Mutating a nanobody against a bacterial CULT domain-containing protein

The target is a bacterial CULT domain-containing protein, or possibly one domain of it: MVYRIEVAGAHRHTFANPHGLVFQIGCFSEATGCRGTGPASDDFTWFSGYEWQVGVCARCGIHLGWRFISHRTSFFGLIVDRLRDTSLHPSQQP

The starting nanobody, numbered sequentially like the target, is: QVQLQESGGGLVQPGGSLRLSCAASGTIYGLYYMGWYRQAPGKERELVASILKSGYPEYAESVEGRFTISRDNVKNTLYLQMNSLKPEDTAMYYCRDLFTGSWGQGTQVTVSS

Predicted structure:
């Protein structure tokens, strides 16, 4: 179960990490089956005011994106292509 | 892209130790998130341990306290130190780049008296 939200004016964003890898992410307030792992960091954060931790599939361990955490709230920035390949994929009806 | 080669498996008695290695080569993204899986005969592959680039580890409950995952970021090598081995640890062990999903070929660990 995922619950779409807008962060910084949009649900979807395209970002690059410091190594130049480009990700298309969707923002979700809840993502059943996804969890944050490791300590939070603000290094190169894409969302001002948020720290991030790696977001992984709780069952299989694969990298799905990031959990973003502020003092008030948190959300998941999940890689869109990996949502199509996991149980977290939103139901997509024609 | 990334190629992963495991080594260090073998036959060991219960209570013994082994150290597995996983060498990464090819196109390397910095190995942000790496893990060890195992597959015993007739069972599905299971995540045994994972480690972030920062060195933060996580373990399956069945191996916590006995196994230690570590990494050498200069050599691009992932390690699994396995202590106090039990017959139920017998499995094919696989290295995986959890960021890209790439698998190694596996190394056999057999714990038998």
């Amino acid at each position: 179960m995922v619950y779409r939200i807008e962060v910084a004016g949009a649900h979807r964003h395209t970002f690059a990490n410091p190594h130049g890898l480009v990700f298309q992410i969707g923002c979700f307030s809840e993502a059943t089956g996804c969890r944050g792992t490791g300590p939070a960091s603000d290094d190169f954060t894409w969302f001002s005011g948020y720290e991030w931790q790696v977001g992984v599939c709780a069952r299989c361990g694969i990298h799905l994106g990031w959990r973003f955490i502020s003092h008030r709230t948190s959300f998941f920035g999940l890689i869109v292509d990996r949502l199509r390949d996991t149980s977290l994929h939103p139901s997509q009806q024609p | 892209q990334v190629q992963l080669q495991e080594s260090g498996g073998g036959l060991v008695q219960p209570g013994g130790s082994l150290r597995l290695s996983c060498a990464a080569s090819g196109t390397i993204y910095g190995l942000y998130y790496m893990g060890w899986y195992r597959q015993a005969p007739g069972k599905e592959r299971e995540l045994v341990a994972s480690i972030l680039k920062s060195g933060y580890p996580e373990y399956a409950e069945s191996v916590e306290g006995r196994f230690t995952i570590s990494r050498d970021n200069v050599k691009n090598t992932l390690y699994l130190q396995m202590n106090s081995l039990k017959p139920e640890d017998t499995a094919m062990y696989y290295c995986r780049d959890l960021f890209t999903g790439s698998w190694g070929q596996g190394t056999q660990v057999t714990v038998s008296s």

All structures and effects on binding here are computed rather than measured, reflecting how a structure prediction model judges each interface.

1. Y29F+L52I+L98F is predicted to bind far worse than the starting nanobody, which remains the template. In the template, binder Tyr29 rests on target Leu21, binder Leu52 lies against target Thr37 and Val54, and binder Leu98 shares a backbone hydrogen bond with target His63. Although the mutations look conservative, the variant cannot be placed reliably on the target, and none can be blamed individually.

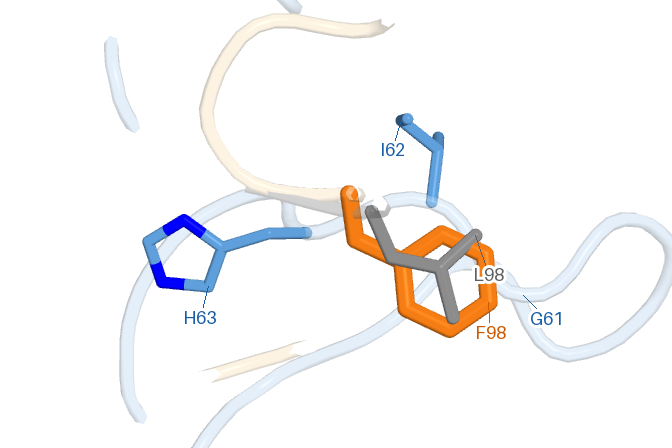
L98F overlaid on the template's pose near Gly61, Ile62 and His63, with the old side chain gray, the new one orange and these target residues blue. Throughout, dashed lines are the polar contacts of just the one model drawn; some don't hold up in repeat predictions, and the text doesn't count them.

2. L52Y+R96E also lowers predicted binding sharply. A larger ring replaces the CDR2 leucine beside target Thr37 and Val54, and the charge is reversed at CDR3 position 96, which grazes target Ile62. Crowding or altered electrostatics could be responsible, but no dependable complex emerges to distinguish them.

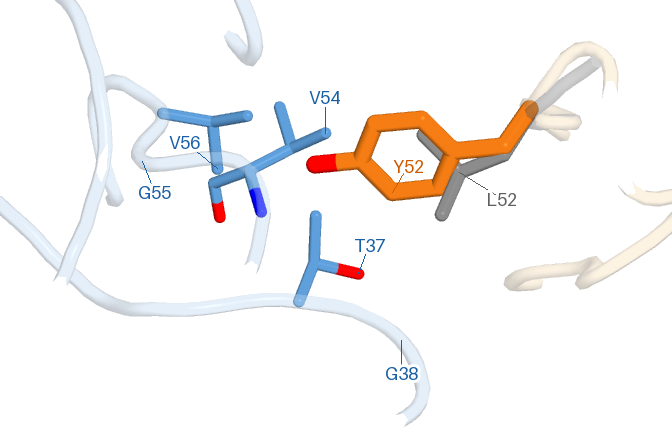
L52Y overlaid on the template's pose near target Thr37, Val54 and Val56.

3. Y56F+P57K+G101L improves predicted binding and becomes the template. In CDR3, Gly101 hardly reaches target Ile62, whereas Leu101 lies against both Ile62 and Arg82. In CDR2, Phe56 keeps the tyrosine's contact with target Gly38 but not Pro39, and position 57 has no consistent contact before or after. Leucine suits the nonpolar surface of an isoleucine and an arginine's stem, making it a plausible source of the gain, though its effect is not isolated.

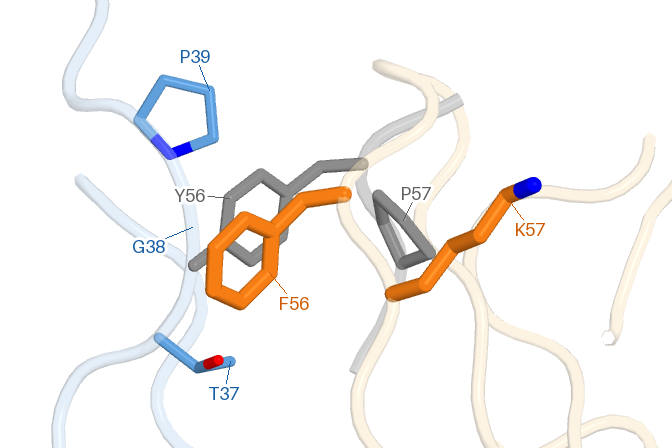
Y56F+P57K shown with target Thr37, Gly38 and Pro39.

4. With S54G+F56D+L101I, predicted binding falls steeply. The mutations remove a serine side chain touching target Pro39, put a charge in place of the ring on target Gly38, and move the branch point of the side chain beside target Ile62 and Arg82. Losing the ring may be costly, but the variant's placement is too uncertain to tell.

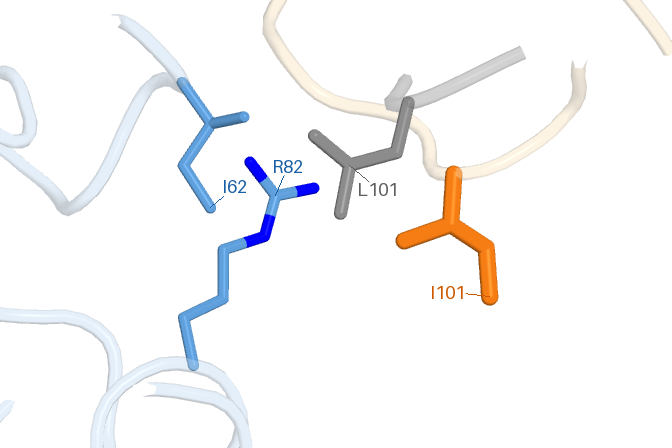
L101I overlaid on the template's pose beside target Ile62 and Arg82.

5. Y33G+F56Y+R96K is expected to bind much worse, and yields no trustworthy binding geometry. Binder Tyr33 in CDR1 spans target Val56, Gly61, Ile62 and His63, and glycine removes that entire side chain while making the backbone more flexible. This seems a likelier cause than restoring tyrosine at 56 or exchanging positive residues at 96, although the effects cannot be separated.

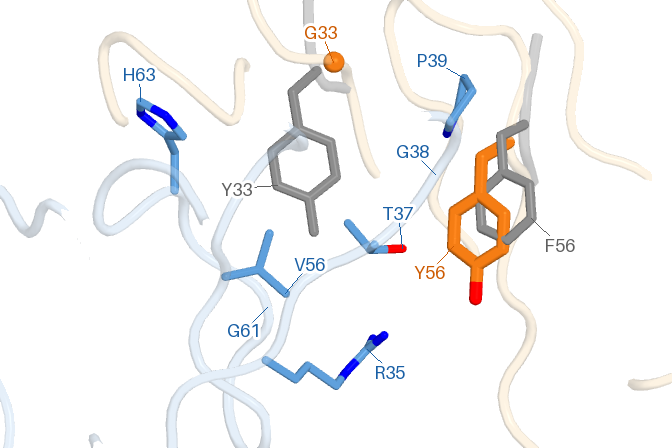
Y33G+F56Y overlaid on the template's pose, with target Gly38, Pro39, Val56, Gly61 and His63.

6. Y33L is predicted to bind better and is carried forward. Leucine gives up the tyrosine's broad contact and its hydrogen bond to the backbone of target Gly61, staying close only to His63. Binder Leu98 now settles against Gly61, while binder Leu52 and Ser54 lose contact with target Thr37 and Pro39, respectively. A smaller hydrophobic residue at 33 may let CDR3 seat more comfortably, outweighing the lost hydrogen bond.

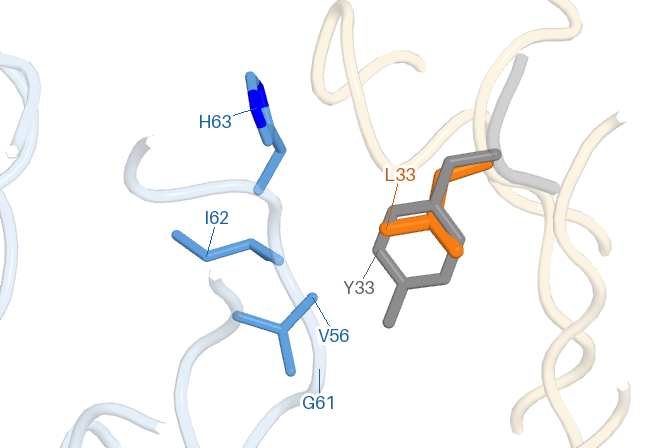
Y33L beside target Val56, Gly61, Ile62 and His63.

7. Y32D+K53S raises predicted binding and gives a new template. Binder Tyr32 has no persistent contact in the preceding template, and Asp32 only brushes target Asn17 and His19; neither residue at 53 engages the target consistently. The clearer changes lie elsewhere: binder Phe99 trades target Phe23 for Val54, binder Thr100 meets target Leu21, and binder Leu52 regains target Thr37. The benefit may therefore be indirect, and could come from either mutation or both.

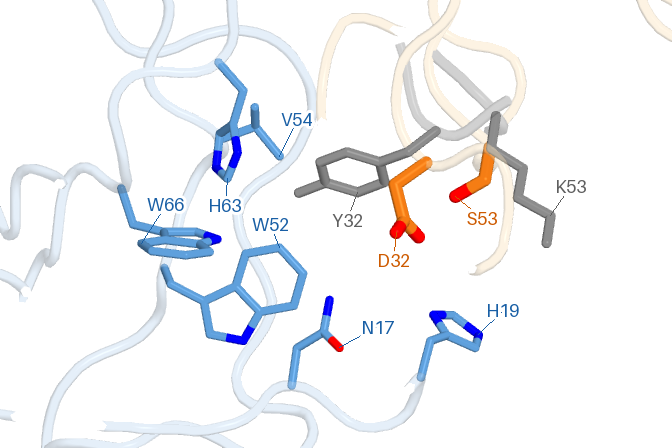
Y32D+K53S shown with target residues including Asn17, His19 and Val54.

8. L101Y weakens predicted binding. Tyrosine preserves the leucine's contacts with target Ile62 and Arg82 and adds a hydrogen bond to the backbone of target His63. However, binder Phe99 returns from target Val54 to Phe23, and binder Thr100 and Leu52 let go of target Leu21 and Thr37, respectively. The larger ring appears to gain its local bond at the expense of the surrounding fit.

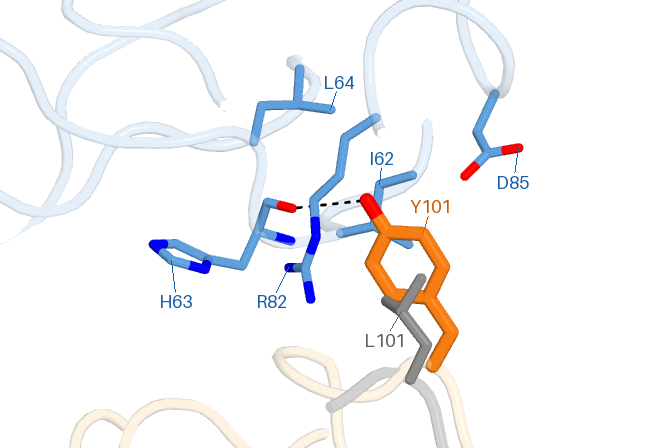
L101Y beside target Ile62, His63 and Arg82.

9. F56L alone produces a large drop in predicted binding. In this template, binder Phe56 covers target Gly38 and Pro39, whereas leucine only skims Thr37 and Gly38. CDR3 also loses contacts with target Val54 and Leu21. A glycine-proline stretch offers exposed backbone and a nonpolar ring, which a flat aromatic face probably matches better than a branched aliphatic chain.

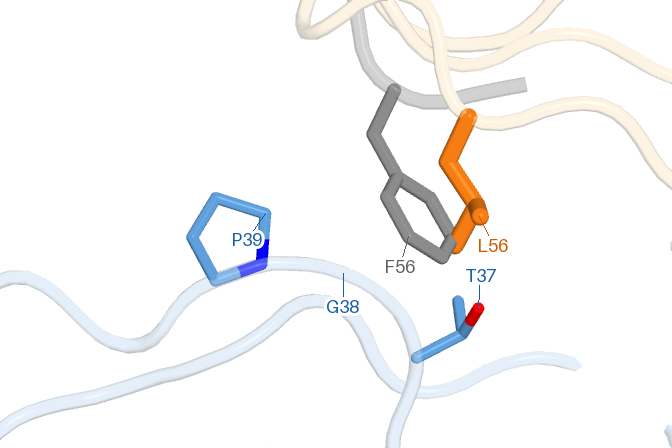
F56L beside target Thr37, Gly38 and Pro39.

10. The reversion L33Y is predicted to bind worse. Binder Leu33 now touches the target only lightly, and tyrosine recovers its broad contact and its hydrogen bond to target Gly61. In exchange, binder Leu98, Phe99 and Thr100 lose their respective contacts with target Gly61, Val54 and Leu21. As in variant 6, leaving room for CDR3 seems to matter more than the contacts of position 33 itself.

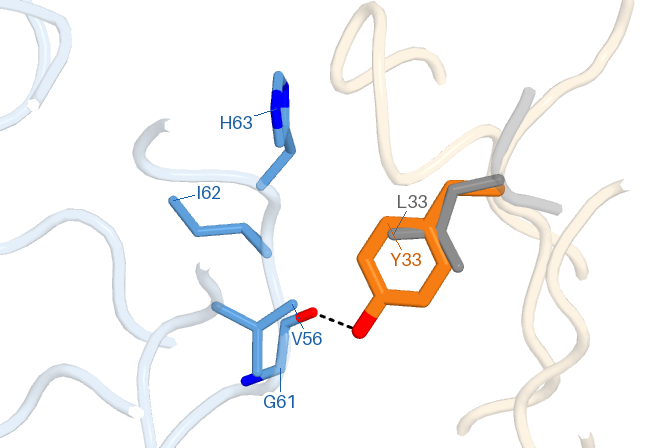
L33Y beside target Val56, Gly61, Ile62 and His63.

11. Predicted binding is far poorer for D32T+L52E+S54V, which finds no reliable orientation. Binder Asp32 and Ser54 make only glancing contacts in the template, but Leu52 sits against target Thr37 and Val54. Glutamate there would bring a charge to a largely nonpolar patch, a reasonable but unproven explanation.

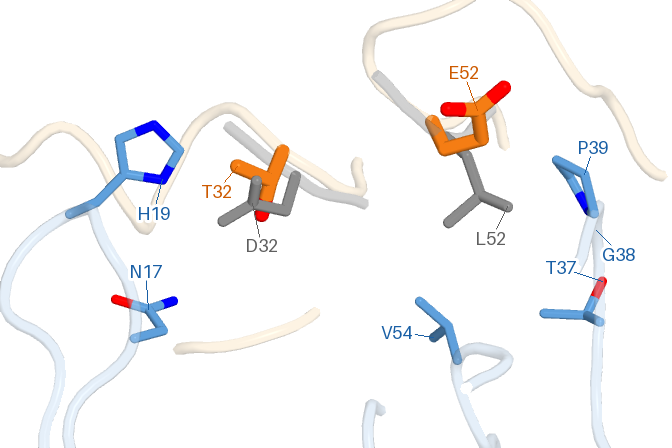
D32T+L52E overlaid on the template's pose near target Asn17, His19, Thr37 and Val54.

12. D32N+R96F+L98G greatly reduces computed binding. Binder Asn32 loses the aspartate's faint contacts, while Phe96 meets target Ile62 more fully than arginine does. Binder Gly98 forms a backbone hydrogen bond to target Arg82, but forfeits the leucine's contacts with target Gly61 and Ile62 and its backbone pairing with His63. The leucine side chain may help hold the main chain in register, though the other mutations could contribute.

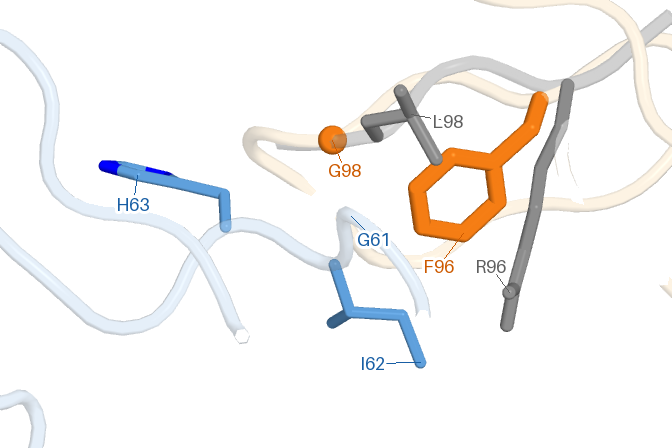
R96F+L98G beside target Gly61, Ile62 and His63.

13. G30H+F56Y+F99D is modelled as a much weaker binder. Binder His30 makes fuller contact with target His19 than glycine does, and Tyr56 covers target Gly38 and Pro39 as phenylalanine does. Binder Asp99 retains the backbone bond to target Arg82 and hydrogen-bonds to His63, but loses the ring's packing against target Leu21, Val54 and His63. That loss of nonpolar contact is the likeliest cause, although it is not tested alone.

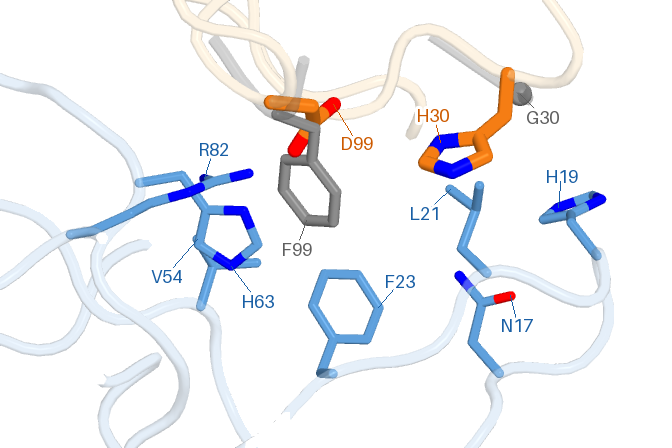
G30H+F99D shown with target His19, Leu21, Val54, His63 and Arg82.

14. For Y29T+G30Y, the prediction is weaker binding. Binder Tyr30 leans on target His19, which glycine scarcely reaches, but Thr29 abandons the tyrosine's contact with target Leu21. Binder Thr100 also leaves Leu21, and Phe99 shifts from target Val54 to Phe23. Covering His19 apparently does not make up for these losses.

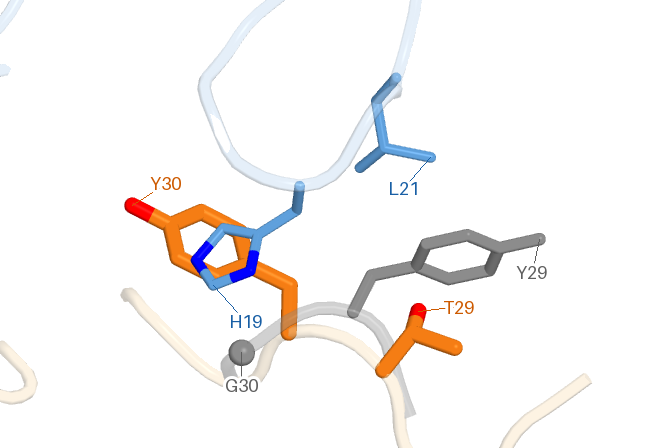
Y29T+G30Y beside target His19 and Leu21.

15. Y29M+L33S+L52W brings a steep decline in expected binding. It removes the ring on target Leu21, makes binder position 33 small and polar, and introduces a bulky indole where leucine meets target Thr37 and Val54. With no credible model of the complex, the contacts cannot show which change matters most.

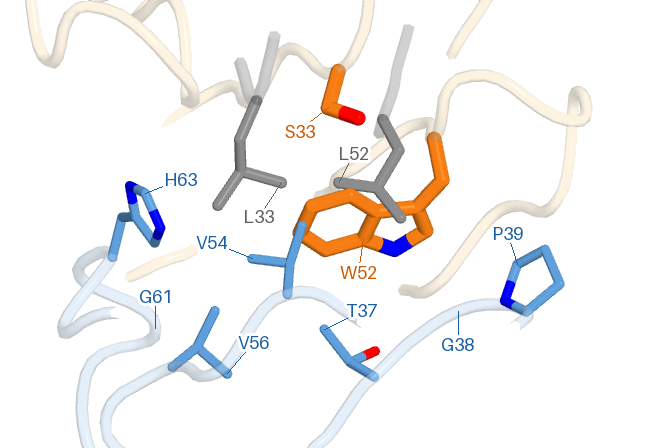
L33S+L52W overlaid on the template's pose near target Thr37, Val54, Val56 and His63.

16. S54R+L101P is predicted to bind far worse, and its position on the target is unresolved. Arginine adds bulk and charge where binder Ser54 just reaches target Pro39. Proline replaces the leucine against target Ile62 and Arg82 and restricts the CDR3 backbone. Either change could disturb the fit.

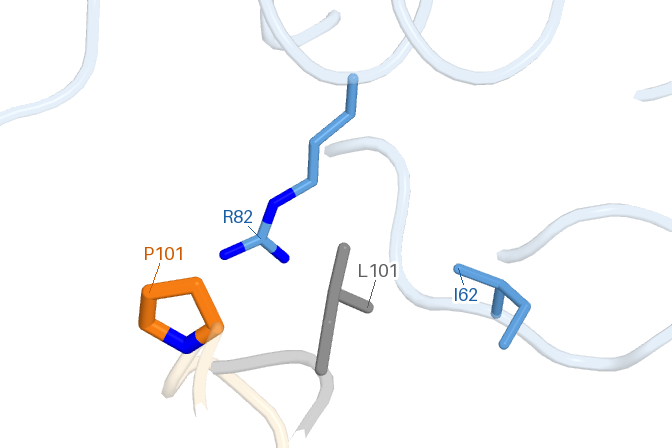
L101P overlaid on the template's pose beside target Ile62 and Arg82.

17. A large loss of predicted binding follows L33H+R96L. Binder position 33 exchanges light contacts with target Val56, Gly61 and His63 for one with Val54, and position 96 still only grazes target Ile62. Binder Asp32 gains a hydrogen bond to target His19, while framework Tyr37 moves its bond from the backbone of target Cys60 to Gly61 and meets Ile62. Binder Leu98 loses its packing against Gly61 and Ile62, suggesting a less favorable seating on this target loop.

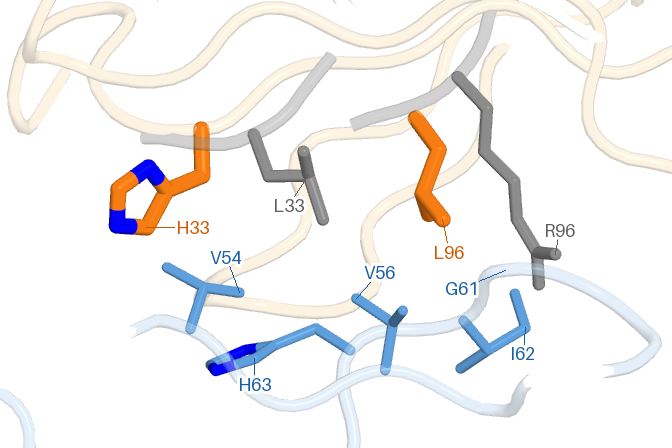
L33H+R96L shown with target Val54, Gly61, Ile62 and His63.

18. G30T is expected to bind worse. A marginal contact with target His19 gives way to an equally marginal one with Leu21. Binder Thr100 loses Leu21, and Phe99 again moves from target Val54 to Phe23. The local contact explains little, but the added side chain may disturb CDR3 indirectly.

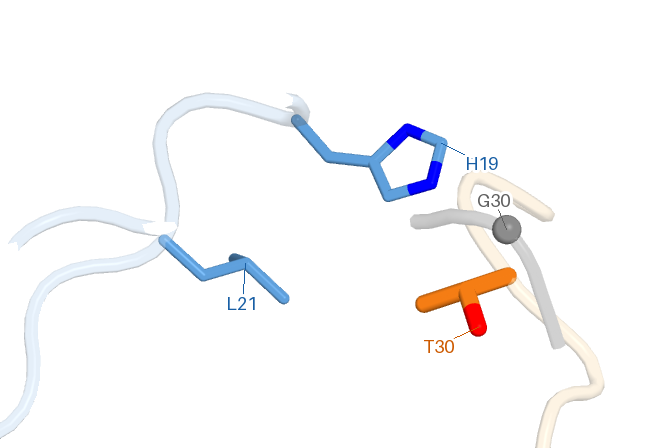
G30T beside target His19 and Leu21.

The best design overall is variant 7, which carries Y32D+Y33L+K53S+Y56F+P57K+G101L. It is predicted to bind far better than the starting nanobody, with moderate confidence in the modelled interface.

Its sequence is: QVQLQESGGGLVQPGGSLRLSCAASGTIYGLDLMGWYRQAPGKERELVASILSSGFKEYAESVEGRFTISRDNVKNTLYLQMNSLKPEDTAMYYCRDLFTLSWGQGTQVTVSS

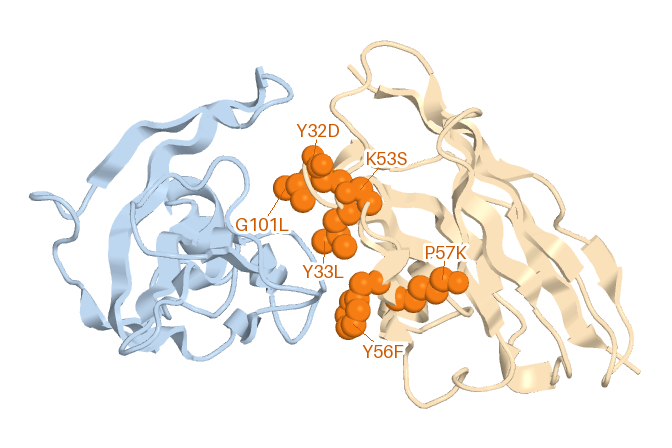
The final complex, with the target pale blue, the binder pale orange and side chains that differ from the start as orange spheres.

The predictions favor a binder that combines a largely hydrophobic CDR3 with backbone hydrogen bonds. Binder Leu98 covers target Gly61 and Ile62 and pairs with the backbone of His63. Binder Phe99 sets its ring against target Leu21, Val54 and His63 while its backbone bonds to Arg82. At binder position 101, leucine is preferred to tyrosine against target Ile62 and Arg82. Binder Tyr29 and Thr100 together cover target Leu21.

In CDR2, the predictions favor an aromatic ring at 56 over target Gly38 and Pro39. Leucine appears suitable at 52 against target Thr37 and Val54, though its replacements are tested only in combinations. Binder Glu58 forms a salt bridge with target Arg35 and a hydrogen bond to Thr37, and binder Tyr37 bonds to the backbone of target Cys60; neither is varied, so their importance is inferred from contacts alone. In CDR1, glycine is favored at 30 and leucine at 33, and Asp32 is favored jointly with Ser53 of CDR2.

The predictions argue, mostly from combined mutations, against charges at binder positions 52, 56 and 99 and against glycine or proline in place of the CDR3 leucines. They also disfavor tyrosine at 33 or 101, where an extra hydrogen bond comes with the loss of CDR3 contacts on target Val54 and Leu21.